# Nanobody design against a Mycobacteriales nuclear transport factor 2 family protein

The starting design was a 124-residue nanobody (VHH) that sat against the β-strands and neighbouring loops of its target, a nuclear transport factor 2 family protein from Mycobacteriales. All structures and binding effects described here came from computation rather than laboratory tests. Residues are numbered sequentially along each chain, not by an antibody scheme.

Target sequence: MTLDLRHIASMFYDAVAGGDVPALREVVSSSFAEDAWLRRPESLPGGGVCDGRDHILAFMEKAVGKVPLVVRAIDVNGAGTEAYAHIEITLGETSTSALEWWSYAGGQVVSVKAFYWDTAAMVGAG

Starting nanobody: EVQLVESGGGLVRAGGSLRLSCAASLRTLSSDEFFMGWFRQDPGKEREFVAAIIWSGGFTSYPDSVKGRFTISKDNARNAVYLQMNNLKPEDTAVYYCAVITEDTRTGKQEVYWGQGTQVTVSS

Here is the predicted structure of the unmutated complex.
């Protein structure tokens, strides 16, 4: 069953924010391409590329429910092939923001790229 | 290597408009993807996202606090972005920064380049 990009991203973030591992596993397993990738800045702990759906899931399962996350906006282009998610995460007492760029093709998420404004705050929090 | 030149800040009454401009020098980038955006900051606070545009697709994003009032646009020929700010409120008072975030598609390395900032002051 194929979902559109807005719903996939919404379900992904809801699962992460709610600590819902079964929901996270379902959305990643059903909606991400097998060779999908996720990229975060190399300067962050665990930064770089998660290459492949299984690697993405393993990484995200460790994060679910441990880091407060607020979704400020999800905007999707008219073709349903790209989304920007503006998120805010809190590490200890420090909040930082990211813009996450989602790409969607062939009925599946192909990539998610995280862009952070202040990675120094995130490095300090681990 | 990226230089950002900002302009358009100033003092305006509530309800008024300003247009910020930012031109970027992209002469040595090896990245296929980047975005430009506007951020704002009050002293002692974290920077707040205001508007972004993904360069390749031209798709834009805004937080609810400015959606419907602010519009980002780009000029490919000048490697520039603009922020049209309408119906300005006192709470929009801040230093506004232009930013470029690039990603080297070969390595995945990201870099963030900031302008010097331009003051926007909205009086009651």
């Amino acid at each position: 069953m194929t979902l559109d990009l807005r719903h996939i991203a919404s379900m992904f973030y809801d699962a992460v924010a709610g600590g819902d591992v079964p929901a996270l596993r379902e959305v990643v397993s059903s909606s991400f391409a097998e060779d999908a990738w996720l990229r975060r800045p190399e300067s962050l702990p665990g930064g770089g590329v998660c290459d492949g759906r299984d690697h993405i899931l393993a990484f995200m399962e460790k994060a679910v429910g441990k880091v407060p996350l607020v979704v400020r906006a999800i905007d999707v282009n008219g073709a349903g092939t790209e989304a920007y998610a503006h998120i805010e995460i809190t590490l200890g007492e420090t909040s930082t923001s990211a813009l996450e760029w989602w790409s969607y093709a062939g009925g599946q998420v192909v990539s998610v790229k995280a862009f952070y404004w202040d990675t120094a705050a995130m490095v300090g929090a681990g | 290597e990226v230089q950002l030149v900002e302009s358009g800040g100033g003092l305006v009454r509530a309800g008024g408009s300003l247009r910020l401009s930012c031109a970027a020098s992209l002469r040595t980038l090896s990245s296929d993807e980047f975005f430009m955006g506007w951020f704002r900051q009050d002293p002692g606070k974290e920077r707040e996202f205001v508007a972004a545009i993904i360069w390749s697709g031209g798709f834009t994003s805004y937080p609810d606090s400015v959606k419907g009032r602010f519009t980002i646009s780009k000029d490919n020929a000048r490697n520039a972005v603009y922020l049209q700010m309408n119906n300005l409120k006192p709470e929009d008072t801040a230093v506004y920064y232009c930013a470029v975030i690039t990603e080297d598609t070969r390595t995945g390395k990201q870099e963030v380049y900031w302008g010097q900032g331009t003051q926007v002051t909205v009086s009651s």

The binder's CDR1 laid F35 against target L99 and F115, while its E33 touched target W101 and formed a salt bridge with target K113. In CDR2, I54 met target Y84 and W101, F59 covered target D75, V76, N77 and Y84, and S61 hydrogen-bonded to target D75.

CDR3 gathered I101, E103 and Q110 around target F115, with E103 also forming a salt bridge to target R39. From the framework, F39, F49 and W114 surrounded target W117, and K67 paired with target D75.

Each step mutated the incumbent, meaning the best design so far, and was compared with it. Mutations always refer to the binder.

## Step 1: K109E

With K109E in place, the binder appeared to match the incumbent in predicted binding. Neither the lysine nor the glutamate at this CDR3 position made a lasting contact with the target, which probably explains why a full charge reversal mattered so little. The starting design remained the incumbent.

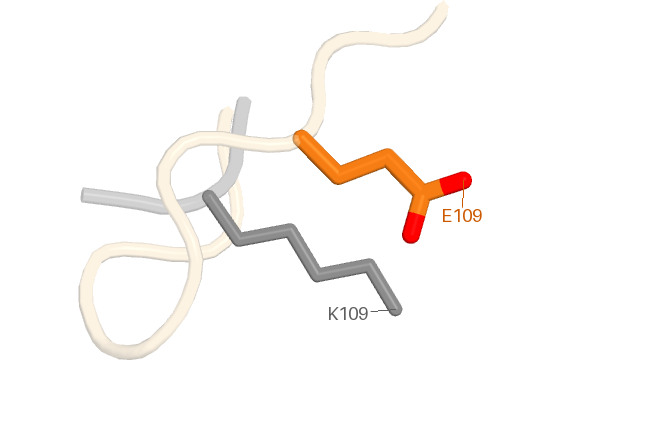
K109E is shown with the old side chain in gray and the new one in orange; target residues are blue in these close-ups, but none is near enough to appear here. In every panel, a dashed line is a polar contact in that particular model; a bond that most other predictions lack is treated as absent in the text.

## Step 2: S56F, F59Y and Q110V

For the variant with S56F, F59Y and Q110V, predicted binding deteriorated sharply. It could not be placed reliably on the target, so its new contacts were unknown.

In CDR2, S56 had only grazed target W101, while F59 had covered the patch around target D75 and Y84. In CDR3, Q110 had rested on target P41 and F115 and hydrogen-bonded to the backbone of target A114, a bond that a valine side chain cannot make. Losing that bond or adding bulk in CDR2 might have hurt, but the effects could not be separated. All three mutations were dropped.

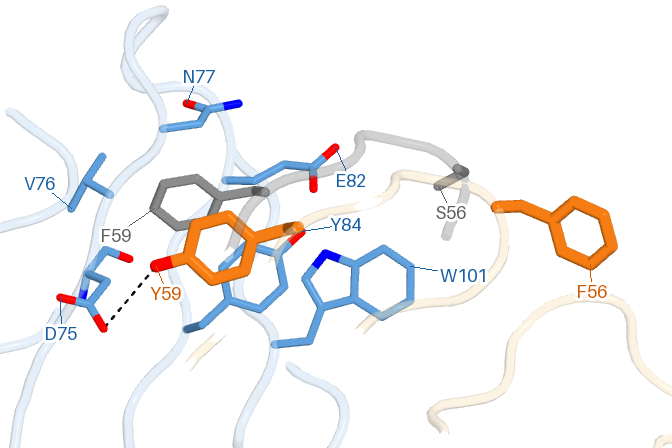
F59Y and S56F are shown with target D75, V76, N77, E82, Y84 and W101.

## Step 3: F35I

The F35I variant was predicted to gain affinity for the target. Isoleucine at this CDR1 position kept the phenylalanine's contacts with target L99 and F115 and also reached target W117. Elsewhere, binder I54 picked up target L99, while binder F49 lost touch with target W117.

The branched side chain preserved the hydrophobic character of the contact and may have let its neighbours settle more snugly in this particular design. The variant became the incumbent.

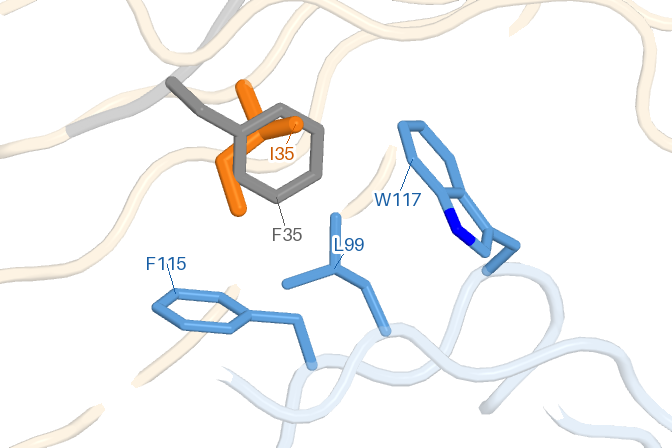
F35I is shown beside target L99, F115 and W117.

## Step 4: E33L, I35L and Q110S

With E33L, I35L and Q110S in place, the binder was predicted to underperform the incumbent by a wide margin. In CDR1, E33 had touched target W101, whereas L33 found no steady partner. L35 kept target L99 and W117 but traded target F115 for Y84. The short S110 retained none of the glutamine's contacts, including the hydrogen bond to target A114.

Binder S61 gained contact with target Y84, and binder I54 lost target L99. A loosened hold around target F115 was a plausible cause, though no single mutation could be blamed. None was kept.

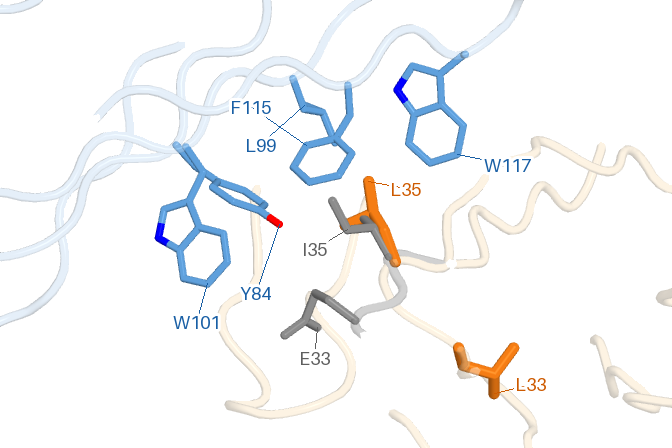
I35L and E33L are shown with target Y84, L99, W101, F115 and W117.

## Step 5: Q110E

For the Q110E variant, modelled binding to the target deteriorated severely. Glutamate still lay against target P41 and F115, but the hydrogen bond to the backbone of target A114 disappeared, and binder E103 lost its contact with target F115.

Glutamine and glutamate have almost the same shape, yet only the amide can donate a hydrogen bond to a backbone carbonyl. Replacing that donor with a negative charge probably caused the loss, a reading consistent with the earlier variants in which valine or serine had also removed the amide. Q110 stayed.

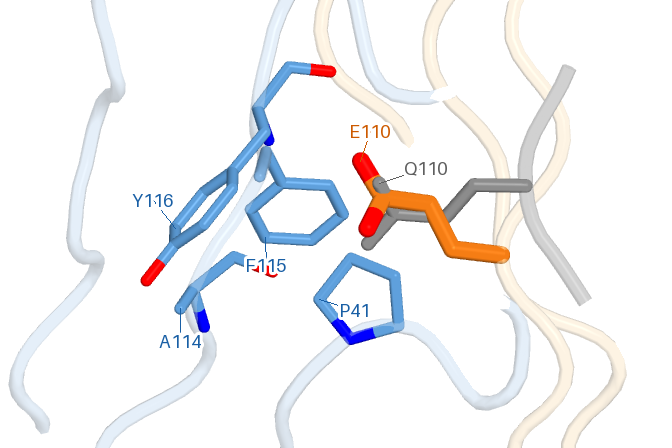
Q110E is shown beside target P41, A114, F115 and Y116.

## Step 6: F59Y, S61E and A99P

The variant with F59Y, S61E and A99P was expected to lose affinity for the target. In CDR2, Y59 gained a hydrogen bond to target D75 and still touched target Y84, but gave up target V76 and N77. E61 reached target A73 and H86, yet replaced the serine's hydrogen bond to target D75 with a nearby like charge. In CDR3, P99 touched target W117 as alanine had.

Repulsion between the carboxylates and the narrower footprint of residue 59 were both reasonable suspects. The incumbent was unchanged.

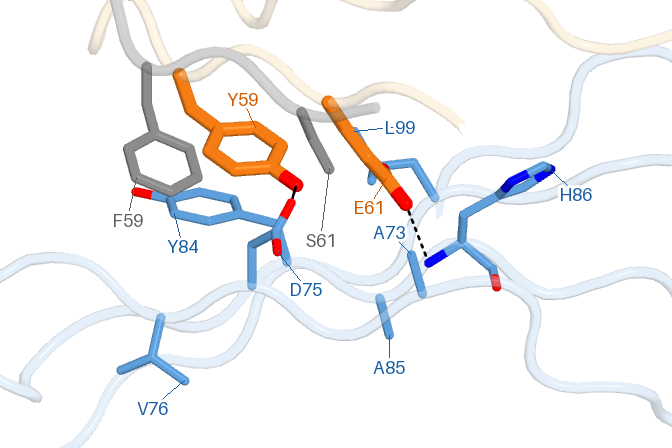
F59Y and S61E are shown with target residues including A73, D75, V76, Y84 and H86.

## Step 7: I54P, I101A and E103N

With I54P, I101A and E103N in place, the binder was predicted to outbind the incumbent by a wide margin. In CDR2, P54 kept target Y84 and W101 but let go of target L99. In CDR3, A101 kept target F115 and W117 while releasing target Y116. N103 stayed against target F115 and touched target R39 without the former salt bridge.

Target R39 instead paired with binder E33, which left target W101. Framework E46 formed a salt bridge with target R72, and binder F59 extended to target E82. Smaller side chains may have allowed a closer seating with better charge pairing, although the gain could only be credited to the set. All three mutations were carried forward.

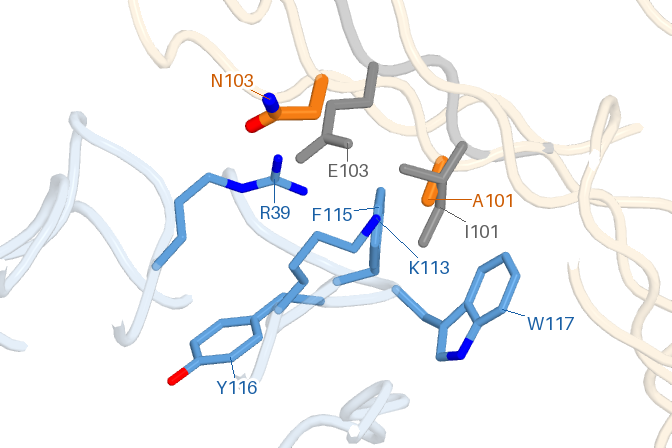
I101A and E103N are shown with target R39, K113, F115, Y116 and W117.

## Step 8: I35F and V112P

For the variant with I35F and V112P, predicted binding improved. The restored phenylalanine kept the isoleucine's contacts, by then target L99, W101, F115 and W117, and added target Y84. In CDR3, V112 had leaned on target W117, whereas P112 only brushed target D118 and A120.

Binder F39 gained target S97, binder A52 gained target W117, and binder T102 formed a backbone-to-backbone hydrogen bond with target Y116. In exchange, binder P54 drew back from target Y84, binder Q110 left target P41, and binder G108 lost a backbone hydrogen bond with target E42.

Since isoleucine had been favored in step 3, the best size at position 35 may depend on its surroundings. Alternatively, the proline may have supplied the gain by reshaping CDR3. Both mutations joined the incumbent.

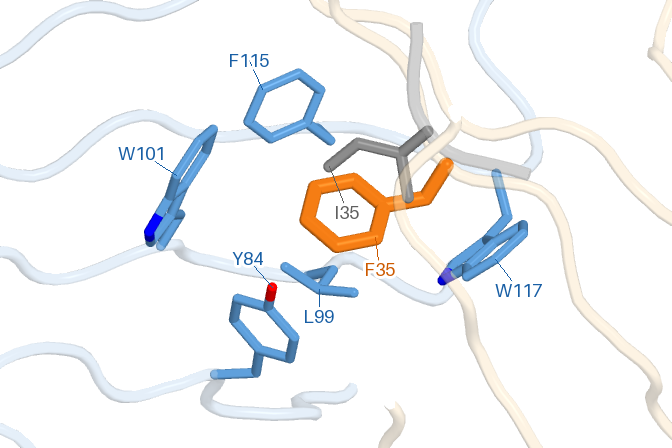
I35F is shown among target Y84, L99, W101, F115 and W117.

## Step 9: T102I

The T102I variant was predicted to keep the affinity of the incumbent. Both residues made the same backbone hydrogen bond with target Y116. This CDR3 position seemed to contribute through its main chain, leaving one β-branched side chain as serviceable as the other. T102 was retained.

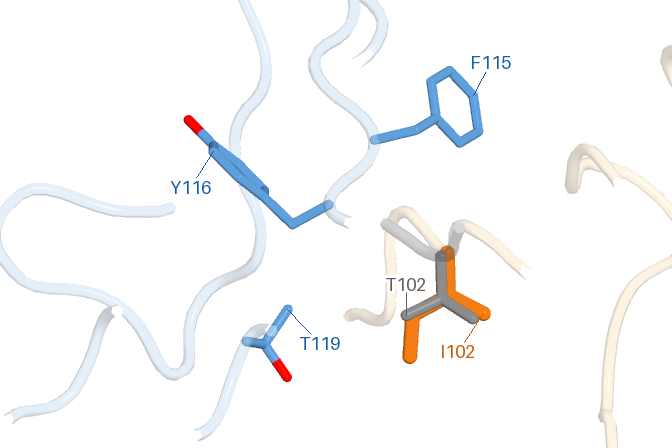
T102I is shown near target F115, Y116 and T119.

## Step 10: Y113S

With Y113S in place, the binder appeared to match the incumbent in modelled binding. The CDR3 tyrosine had only skimmed target W117, and the serine made a similarly faint contact with target D118. The ring evidently added little at this edge of the interface. The mutation was not adopted.

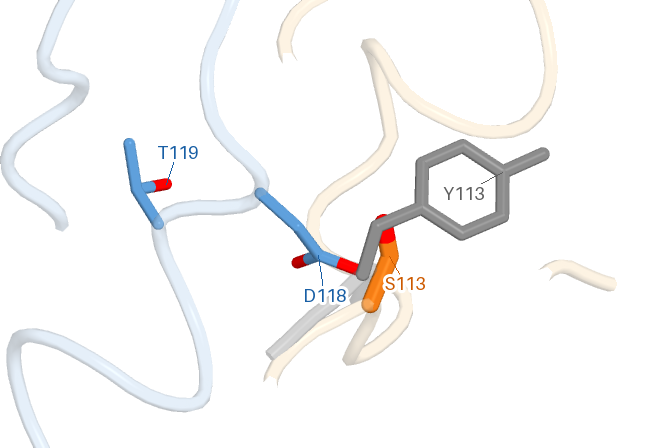
Y113S is shown near target D118 and T119.

## Step 11: F59W

For the F59W variant, predicted binding persisted essentially unchanged. Tryptophan covered the same target residues as phenylalanine, D75 to N77 and E82 to Y84, and kept the backbone hydrogen bond to target Y84. It also added hydrogen bonds to target E82 and Y84.

The patch thus seemed to have room for a larger ring, but the contacts did not explain why the extra bonds brought no benefit. F59 stayed.

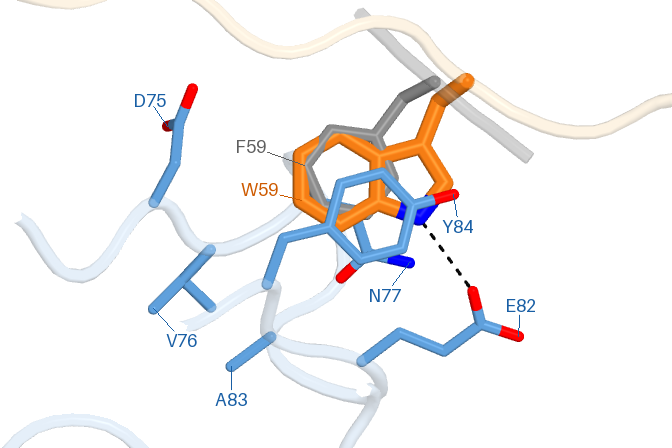
F59W is shown against target D75, V76, N77, E82, A83 and Y84.

## Step 12: F34L, F35I and F59Y

The variant with F34L, F35I and F59Y was expected to lose much of its affinity. In CDR1, L34 lost the phenylalanine's faint touch on target F115, and I35 no longer reached target Y84 or W101. Y59 kept target N77, E82 and the backbone bond to Y84, but the rest of its footprint disappeared.

Binder P54 regained target Y84 and binder Q110 regained target P41, while binder A52 lost target W117 and binder T102 lost its bond to target Y116. Thinner packing in both CDR1 and CDR2 probably contributed. Tyrosine at 59 had again appeared in a weaker predicted binder, but again alongside other mutations. The set was discarded.

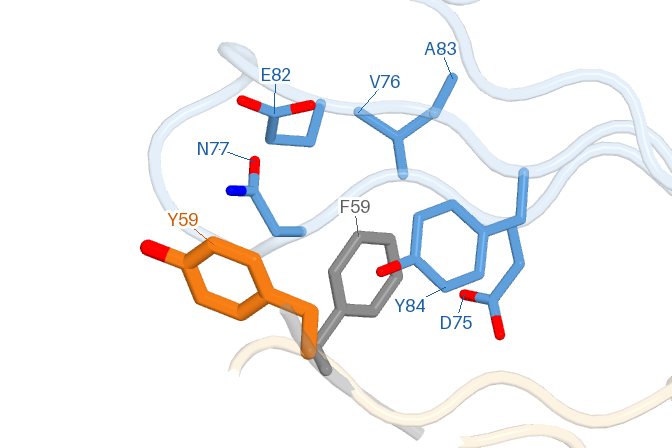
F59Y is shown with target D75, V76, N77, E82, A83 and Y84.

## Step 13: E111G

With E111G in place, the binder was predicted to perform about as well as the incumbent. The CDR3 glutamate had just reached target A120 on a helix, and glycine made no lasting contact. Binder W114 also lost its hydrogen bond to the backbone of target W117, which suggested that neither contact was critical. E111 was kept.

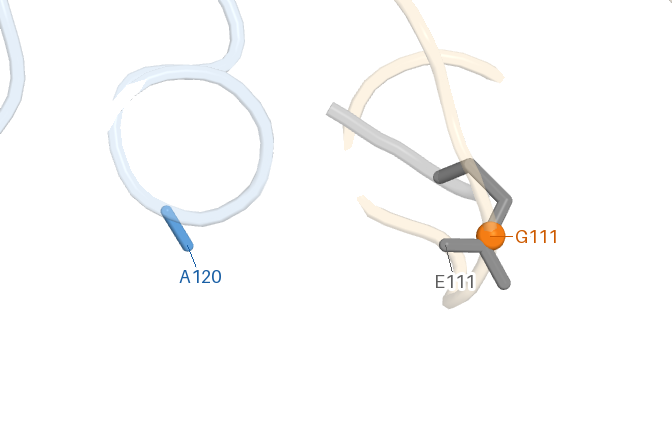
E111G is shown near target A120.

## Step 14: P54I, N103E and E111K

For the variant with P54I, N103E and E111K, computed binding deteriorated greatly. I54 made fuller contact than proline, meeting target Y84 and W101, while K111 lost the marginal contact with target A120. N103 had hydrogen-bonded to target R39 and the backbone of target A114 while resting on target F115. E103 offered only a salt bridge with target R39.

Binder E33 also lost its packing against target K113 and F115, and binder F59 lost target E82. The small amide seemed to suit this spot better than a carboxylate, though the accompanying mutations left that uncertain. The incumbent stood.

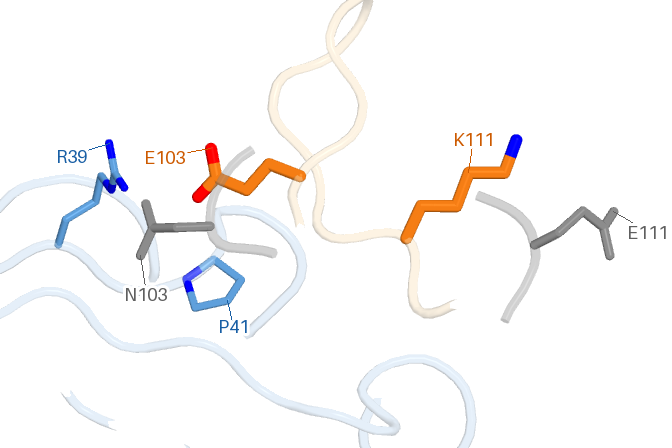
N103E and E111K are shown with target R39 and P41, with the old binder laid onto the new pose.

## Step 15: A101E, N103E and E111Y

The variant with A101E, N103E and E111Y was predicted to suffer a large loss of affinity. No dependable binding arrangement emerged, so only the former contacts of these CDR3 residues offered clues.

A101 had sat against target F115 and W117, an aromatic setting likely to disfavor a charged glutamate. N103E again removed the amide that had bonded to target R39 and A114, while E111Y put a bulky ring at a peripheral position near target A120. The individual effects were unresolved, and none of the mutations was kept.

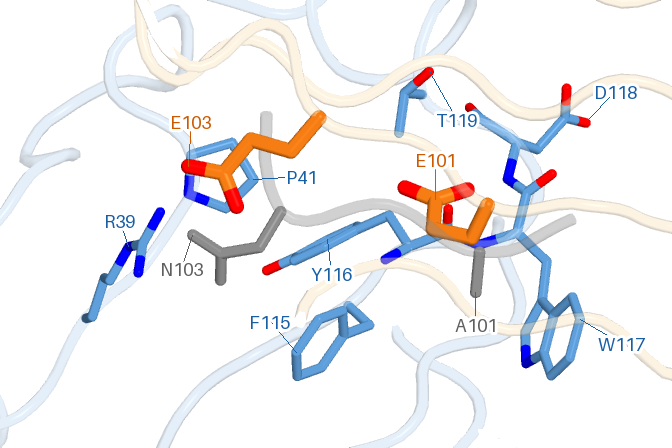
N103E and A101E are shown with target residues including R39, F115, Y116 and W117, with the variant laid onto the earlier design's pose.

## The final design

The best design overall came from step 8. It carried I54P, I101A, E103N and V112P, with position 35 back at phenylalanine. Its interface was modelled with confidence, and its predicted binding was far better than that of the starting design.

Final nanobody: EVQLVESGGGLVRAGGSLRLSCAASLRTLSSDEFFMGWFRQDPGKEREFVAAIPWSGGFTSYPDSVKGRFTISKDNARNAVYLQMNNLKPEDTAVYYCAVATNDTRTGKQEPYWGQGTQVTVSS

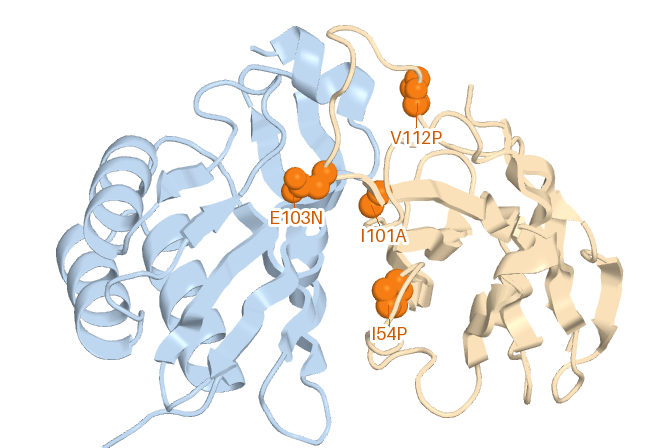
The final complex is shown with the target in pale blue, the binder in pale orange and the side chains that differ from the start as orange spheres.

## What the target wants from a binder

The predictions favored hydrophobic coverage of target Y84, L99, W101, F115 and W117. Binder position 35 was central, with isoleucine favored early and phenylalanine present in the best design. Alanines at binder positions 52, 99 and 101 fitted around target W117, and prolines at 54 and 112 each arrived as part of a favorable set. Phenylalanine or tryptophan at binder position 59 covered the neighbouring patch equally well.

Around that core, the favored design paired binder E33 with target R39 and K113, binder E46 with target R72, and binder S61 and K67 with target D75. It also placed a neutral amide, binder N103, beside target R39 and A114, and bonded the backbone of binder residue 102 to target Y116. The substitutions tried alone at binder positions 102, 109, 111 and 113 made little predicted difference.

The clearest warning was against glutamate in place of binder Q110, although it was tested before the interface rearranged. The predictions also argued against glutamate at binder positions 61, 101 and 103 and tyrosine at 59, with the caveat that these were only ever introduced alongside other mutations.